# Mutating an antibody Fv against an AIG2-like domain

The target was a gamma-glutamylcyclotransferase AIG2-like domain-containing protein, possibly just one domain of it.

Target sequence: MFAIVYGTLKQGHSNNGILKNSKFVVGGVVRGFKLYYAGFPVAAPSEGDCIKVEVWDIGNPENDKTATETLQRLDWLEGYREDAPDGSMYLRKPVTVFTDDGGRVEGQMYVGNSRSWRDFKAMREMGKDETGIYQWP

Starting Fv, with VH and VL each numbered sequentially: VH: QVQLVQSGAEVKKPGSSVKVSCKASGYTFTDYFINWVRQAPGQGLEWMGEILPGYDQLYYNEKFKAKATITADKSTSTAYMELSSLRSEDTAVYYCARIDVRGHSVMDYWGQGTTVTVSS VL: DIQMTQSPSSLSASVGDRVTITCRASQDIFPLLNWYQQKPGKAPKLLIYYADNLQSGVPSRFSGSGSGTDFTFTISSLQPEDIATYFCQQNFGATPTFGGGTKVEIK

Folding the sequences together gives this model.
Amino acid sequence: MFAIVYGTLKQGHSNNGILKNSKFVVGGVVRGFKLYYAGFPVAAPSEGDCIKVEVWDIGNPENDKTATETLQRLDWLEGYREDAPDGSMYLRKPVTVFTDDGGRVEGQMYVGNSRSWRDFKAMREMGKDETGIYQWP
Amino acid sequence: QVQLVQSGAEVKKPGSSVKVSCKASGYTFTDYFINWVRQAPGQGLEWMGEILPGYDQLYYNEKFKAKATITADKSTSTAYMELSSLRSEDTAVYYCARIDVRGHSVMDYWGQGTTVTVSS
Amino acid sequence: DIQMTQSPSSLSASVGDRVTITCRASQDIFPLLNWYQQKPGKAPKLLIYYADNLQSGVPSRFSGSGSGTDFTFTISSLQPEDIATYFCQQNFGATPTFGGGTKVEIK
């Protein structure tokens, strides 16, 4: 399972330790999103926009205890409840990553739940970097 | 050691302008937000706006959008805030602060403050 | 904007007393609330982030709690050096906003 991260879970960020038993694979972009933020970034749907991401291999949560624990810690951090997704702070969604080496991978990304963020208008909108892509520094 | 050093105190007449500087050192200037916060005498804190000098990112508190202009000079690692059409109610201490984006996105380092006094 | 209602506006207490300050947000801000200390003539200093996490180097007598709309800041045993004004600050909305402050004095 690939975890697709764009914020505090990235290398050199405060929550990266959750991925300590995982492997960084490659950087890339996810299309159809932009970033909003408060104390941390929140990915939201936005046609024509792209966000910069990292791809992490967390193993197989269905048959590996370490991978199961990693996924549970990620869900806990992001406030995602699989049994009650409408009440979650983030939603875990399948996305396609266009990798920096020219390939594609499928992974899971935590995106803002619009019900929790009131259509994201209550947050600050992140600007683009010099390449026209949204990125959390 | 991260450090933010602000320009000195200013005494201004109503209708004039002032430009406060905030020189950053000890970190990569273009990777961190600089926030501006004001405090009128005996009053609370008000967030005025922010800039991310390496990005297309500039955000104002709507209250100050017509009053303040926030800029940065990447070559000198210096953020600026210009206040226009000064009035007596603009008398305050103005702080710059860095946002720790790699930690918990808090204002972890503050400038010493710049006192702006507007008197007629 | 998200309004932060902080109370009380001032208090006086004796050394060793437990001090409690509250903030209420006009909407759900999750745990996205910080507490700052400001001593006279100085810039604010962060004490607590995300409602209940102590910033590095902050004494353990300081604590915070809350989520959603109601937040509490506590000094378990007031010390003379704790004379300051304390501010909450929400970090959820488009415009970060501060509570009105609580001036803490020693009797």

Nothing here was measured in the lab: the structures and all effects on binding are a model's predictions.

## Step 1: VH S105L, VL L32I and VL Y50R

The first step combined VH S105L, VL L32I and VL Y50R, and the variant ranked higher than the starting design. In CDR-H3, VH S105 had hydrogen-bonded to the backbone of target G39. Leucine gave up that bond but stayed against G39 and reached target F40 and W136, aromatic neighbours that suit a nonpolar side chain.

In CDR-L1, VL I32 kept the leucine's contact with target F40 and added M89. In CDR-L2, VL Y50 had only grazed target G39 and F40, whereas arginine hydrogen-bonded to the backbone of target L77. Elsewhere, VH F33 and L52 lost some contact. No single mutation could be credited, and all three went into the template, the design on which the next step built.

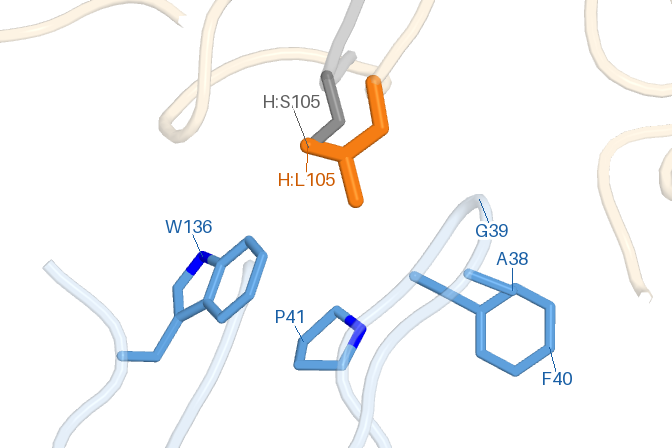
VH S105L beside target G39, F40 and W136, with the old side chain in gray, the new one in orange and target residues in blue. These views use one predicted model apiece and draw its polar contacts as dashes; the text goes by what most predictions agree on, which may be fewer bonds.

## Step 2: VH R102Q, VH L105I and VL N91S

With VH R102Q, VH L105I and VL N91S, predicted affinity was far lower. In CDR-H3, Q102 preserved the arginine's contact with target H13 and its backbone bond to S14, while I105 kept the leucine's partners and added target T8. In CDR-L3, VL S91 retained the backbone bond to target G39, but lost the asparagine's packing there and its hydrogen bond to target R124. VL I32 also slipped off target M89.

The shorter serine may have mattered, though these modest changes did not fully explain so large a drop. The template stayed as it was.

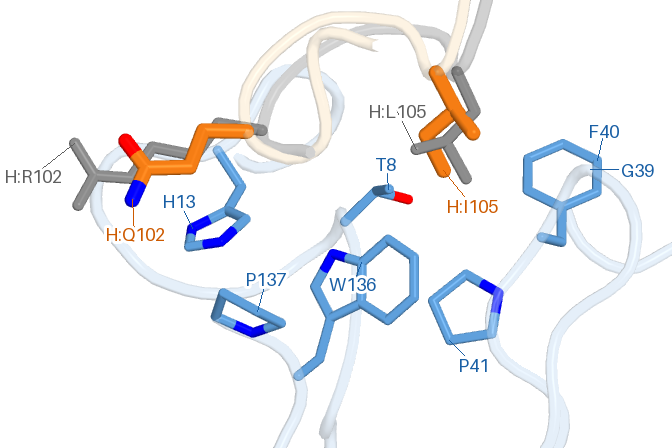
VH L105I and R102Q, with target T8, H13, G39, F40 and W136.

## Step 3: VH F33Q, VL F30N and VL I32R

VH F33Q, VL F30N and VL I32R together ranked far lower, and the model could not place this variant reliably. In the template, VH F33 in CDR-H1 rested against target Y37. VL F30 in CDR-L1 covered target S88, M89 and S116, and VL I32 met F40 and M89. Each mutation put a polar or charged group where a hydrophobic one had been, which plausibly undermined packing from both chains. None was kept.

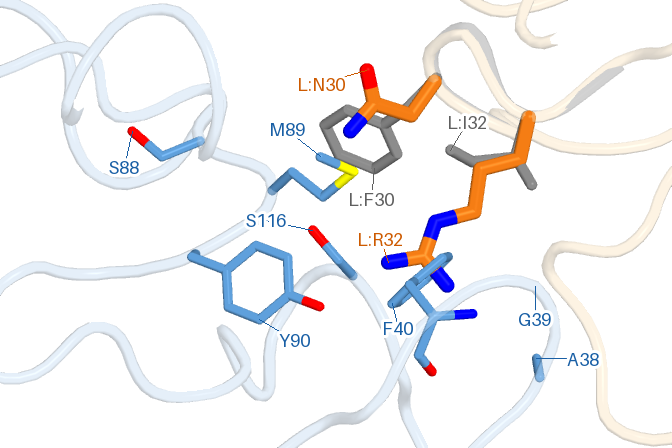
VL F30N and I32R, overlaid on the template's pose, near target F40, S88, M89 and S116.

## Step 4: VL R50Y and VL N91G

Pairing VL R50Y with VL N91G made the modelled interaction much weaker. No trustworthy pose emerged, so only the template's contacts offered clues. Tyrosine removed the arginine that bonded to the backbone of target L77. Glycine removed the side chain of VL N91, which sat against target G39 and bonded to R124, and it may also have loosened CDR-L3. The pair was dropped.

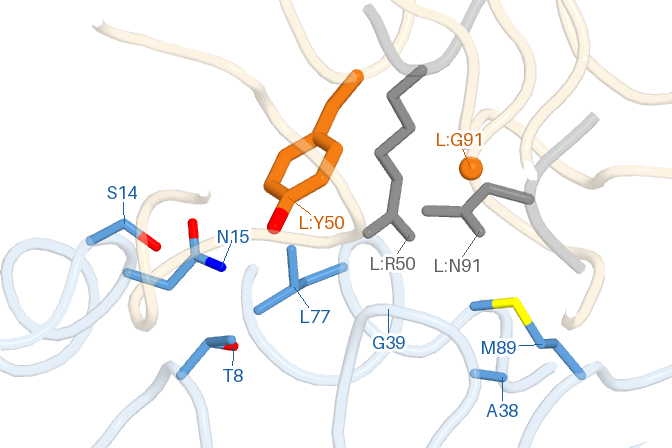
VL R50Y and N91G, with target N15, G39, L77 and M89.

## Step 5: VH Q57V and VH P101's arrival by V101P

Predicted affinity was higher with VH Q57V and VH V101P. In CDR-H2, Q57 had hydrogen-bonded to the backbone of target E125 and G127. Valine traded those bonds for contact with the ring of target Y37, while staying against M126. In CDR-H3, proline preserved the backbone bond to target W136 and the contact with P137, and it also nestled against W136. VH F33 regained contact with that tryptophan too.

Better nonpolar packing, perhaps helped by proline stiffening the loop, was a reasonable explanation, although the two effects could not be separated. Both mutations joined the template.

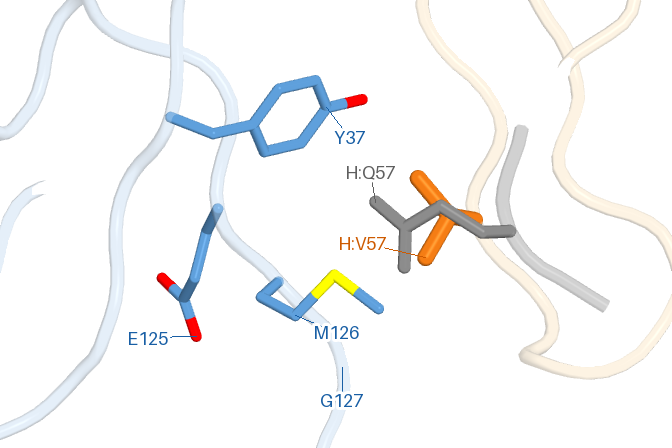
VH Q57V among target Y37, E125, M126 and G127.

## Step 6: VH Y59S

VH Y59S left the ranking about the same. The CDR-H2 tyrosine had lain against target Y37, R124 and E125 and bonded to the E125 backbone. Serine still touched R124 and formed a hydrogen bond to Y37, while VL F92 gained a backbone bond to target W117. The new bonds may have offset the lost ring. The template retained tyrosine.

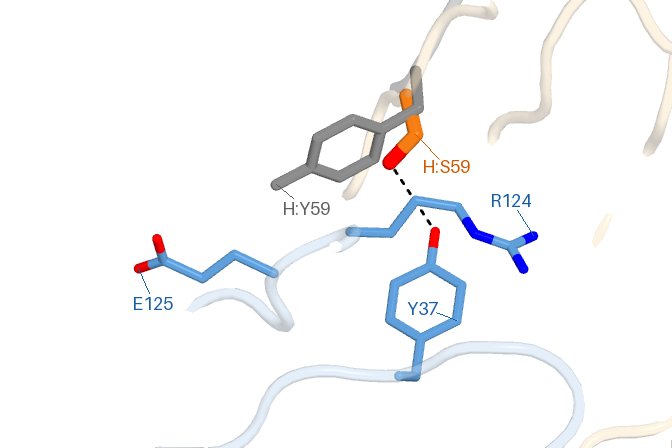
VH Y59S beside target Y37, R124 and E125.

## Step 7: VH F33L and VH P101G

The variant carrying VH F33L and VH P101G ranked far below the template, with no dependable pose. VH F33 had spanned target Y37 and W136, and VH P101 had fitted against W136 and P137. Leucine is hydrophobic but lacks a flat aromatic face, and glycine offers neither proline's surface nor its rigidity. The pair probably weakened the hold around W136 from two sides, and it was discarded.

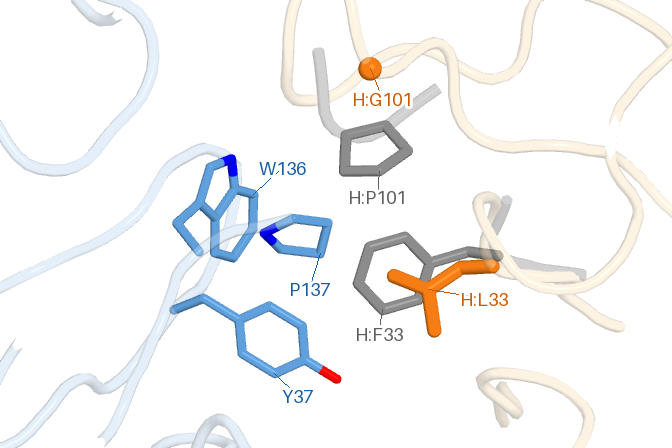
VH P101G and F33L, superimposed on the template's pose, with target Y37, W136 and P137.

## Step 8: VL R50S

On its own, VL R50S lowered predicted affinity. Arginine had reached the backbone of target L77, whereas serine made no lasting contact with the target. This isolated a contribution from VL R50 and suggested that the position needs a long hydrogen-bond donor to bridge the gap. Arginine stayed.

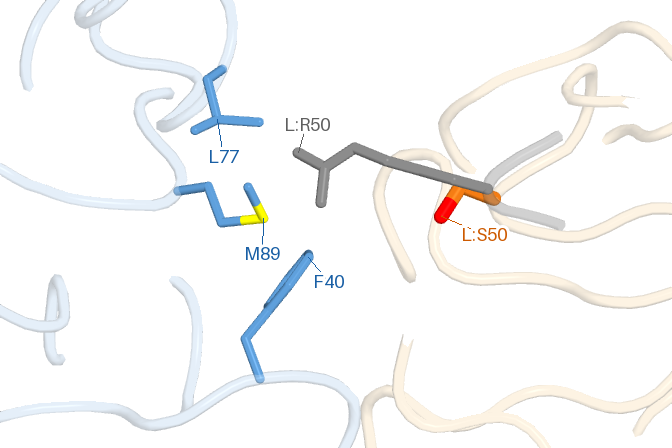
VL R50S, with target F40, L77 and M89.

## Step 9: VL N91K and VL A94F

The modelled interaction got weaker when VL N91K and VL A94F were introduced in CDR-L3. Lysine still touched target G39 but lost the backbone-to-backbone hydrogen bond with it. Phenylalanine kept the alanine's backbone bond to target R124 and added contacts with D119, A122 and M123.

Meanwhile, VL P96 lost target R124 and VH Y55 lost M126. The added bulk may have displaced the loop, or the lysine may have sat poorly near the positive R124. Neither mutation was carried forward.

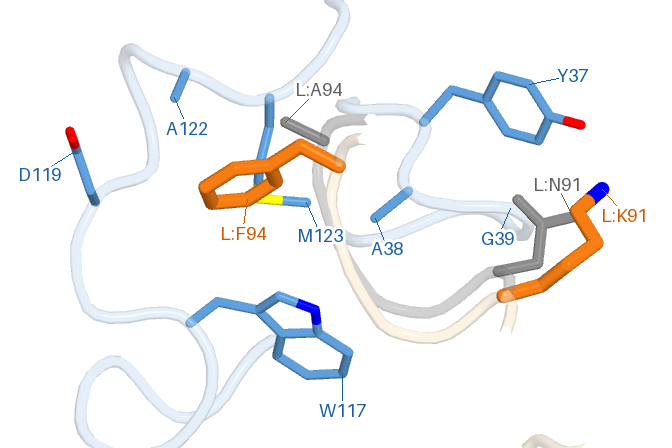
VL A94F and N91K, with target G39, D119, A122 and M123.

## Step 10: VH P101V, VH L105D and VL R50Y

Combining VH P101V, VH L105D and VL R50Y gave a far lower predicted affinity. VH V101 made the same contacts as proline. VH D105 bonded to the backbone of target G39 but lost F40, and it placed a charge against W136. VL Y50 exchanged the bond to target L77 for one to the G39 backbone, and touched F40.

Despite some new contacts elsewhere, VH F33, Y55 and V57 lost target W136, M126 and Y37, respectively. The cost of partly burying an aspartate was a plausible cause, though this step could not isolate it. The template was unchanged.

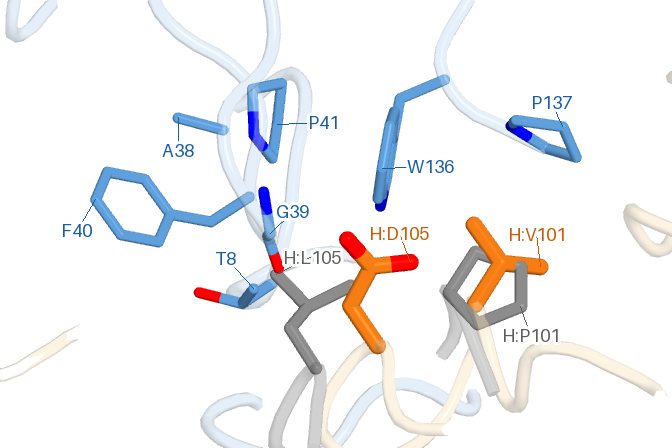
VH L105D and P101V, with target G39, F40, W136 and P137.

## Step 11: VH Y55Q

Predicted affinity hardly moved with VH Y55Q. The CDR-H2 tyrosine had leaned on target M126 and P137, while glutamine only brushed these and nearby G127 and Q135. The ring's contacts apparently contributed little. With nothing gained, tyrosine remained.

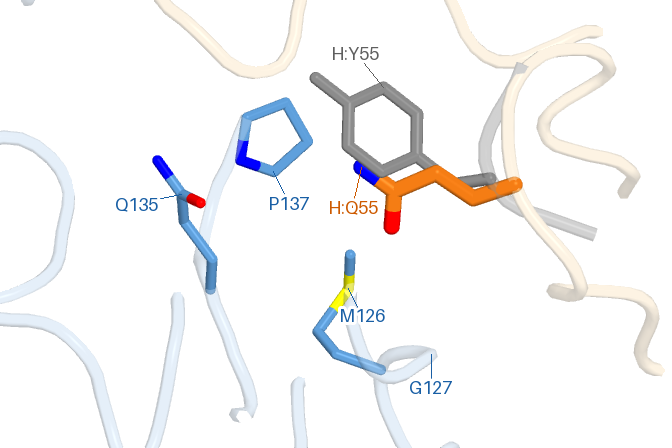
VH Y55Q near target M126, G127, Q135 and P137.

## Step 12: VH H104N and VL R50Y

VH H104N with VL R50Y ranked lower. At VH 104 in CDR-H3, histidine and asparagine both merely skimmed target S14. VL Y50 lost the arginine's bond to target L77 and made only glancing contact with G39. In light of step 8, losing arginine was the likelier cause, although an effect of VH N104 could not be excluded. Both were set aside.

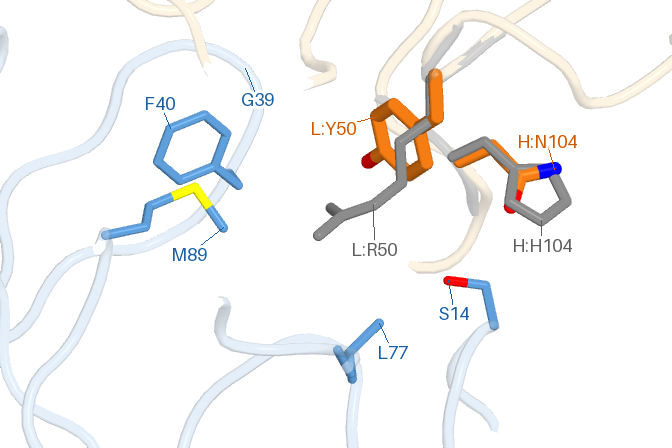
VL R50Y and VH H104N, with target S14, G39, F40 and L77.

## Step 13: VL P31Y

The single mutation VL P31Y made the modelled interaction stronger. This CDR-L1 proline had made no consistent contact with the target. Tyrosine reached target F40, L77 and M89 and hydrogen-bonded to the L77 backbone. That suited its chemistry, a ring for the hydrophobic patch and a hydroxyl for a polar partner. VH L105 lost its contact with F40, but the gain evidently outweighed this, and VL Y31 entered the template.

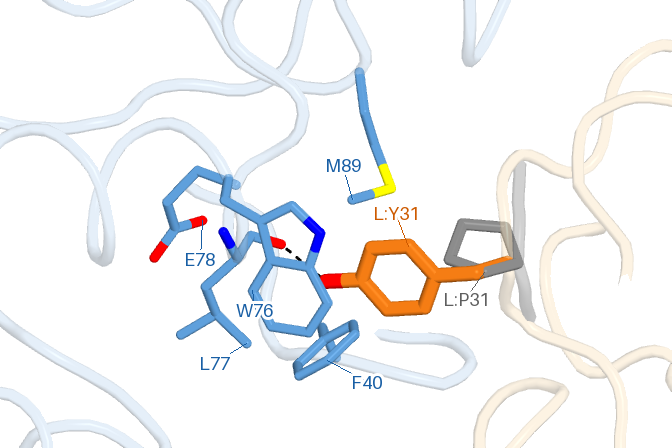
VL P31Y, with target F40, L77 and M89.

## Step 14: VH L105T

Predicted affinity was lower after VH L105T. Leucine had touched target G39 and W136. Threonine bonded to the G39 backbone, as the original serine had, but no longer reached W136. VL Y31 also lost target F40, and VH Y55 lost M126. Nonpolar reach seemed to be worth more here than the hydrogen bond, so leucine stayed.

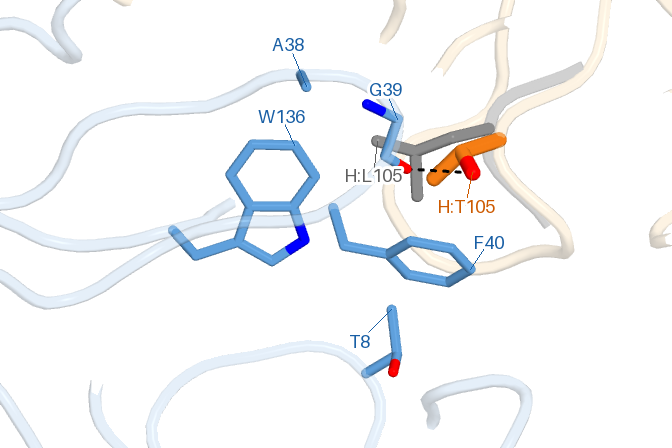
VH L105T beside target G39, F40 and W136.

## The final design

The best design came from step 13. It carried VH Q57V, V101P and S105L with VL P31Y, L32I and Y50R, ranked far higher than the start, and had a confidently predicted interface.

Final sequence: VH: QVQLVQSGAEVKKPGSSVKVSCKASGYTFTDYFINWVRQAPGQGLEWMGEILPGYDVLYYNEKFKAKATITADKSTSTAYMELSSLRSEDTAVYYCARIDPRGHLVMDYWGQGTTVTVSS VL: DIQMTQSPSSLSASVGDRVTITCRASQDIFYILNWYQQKPGKAPKLLIYRADNLQSGVPSRFSGSGSGTDFTFTISSLQPEDIATYFCQQNFGATPTFGGGTKVEIK

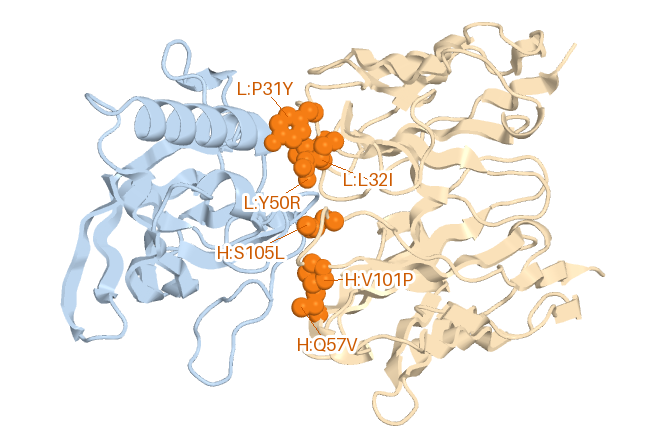
The final complex, with the target in pale blue, the Fv in pale orange and side chains that differ from the start as orange spheres.

## What this target wants

The predictions favor hydrophobic cover on two patches. Target Y37, M126, W136 and P137 were met by aromatic VH F33, compact VH V57 and P101, and VH L105. Target F40, L77 and M89 were met by VL F30, Y31 and I32. Single mutations supported tyrosine at VL 31 and leucine over threonine at VH 105; the other preferences here were inferred from combinations.

Among polar residues, the predictions favor a long donor at VL 50, where arginine in the final model bonded to target N15 and lay against F40. They also favor keeping VL N91, which bonded to target G39 and R124, since every variant replacing it ranked lower, though always alongside other mutations. The salt bridge from VH E50 to target R124 and the CDR-H3 backbone bonds to target S14 appeared in both the starting and final models, but their importance went untested.

VH 55 and 59 each tolerated a smaller polar residue. The changes to avoid, by these predictions, are polar or charged replacements in the hydrophobic patches, serine or tyrosine at VL 50, and, more tentatively, glycine at VH 101 or VL 91.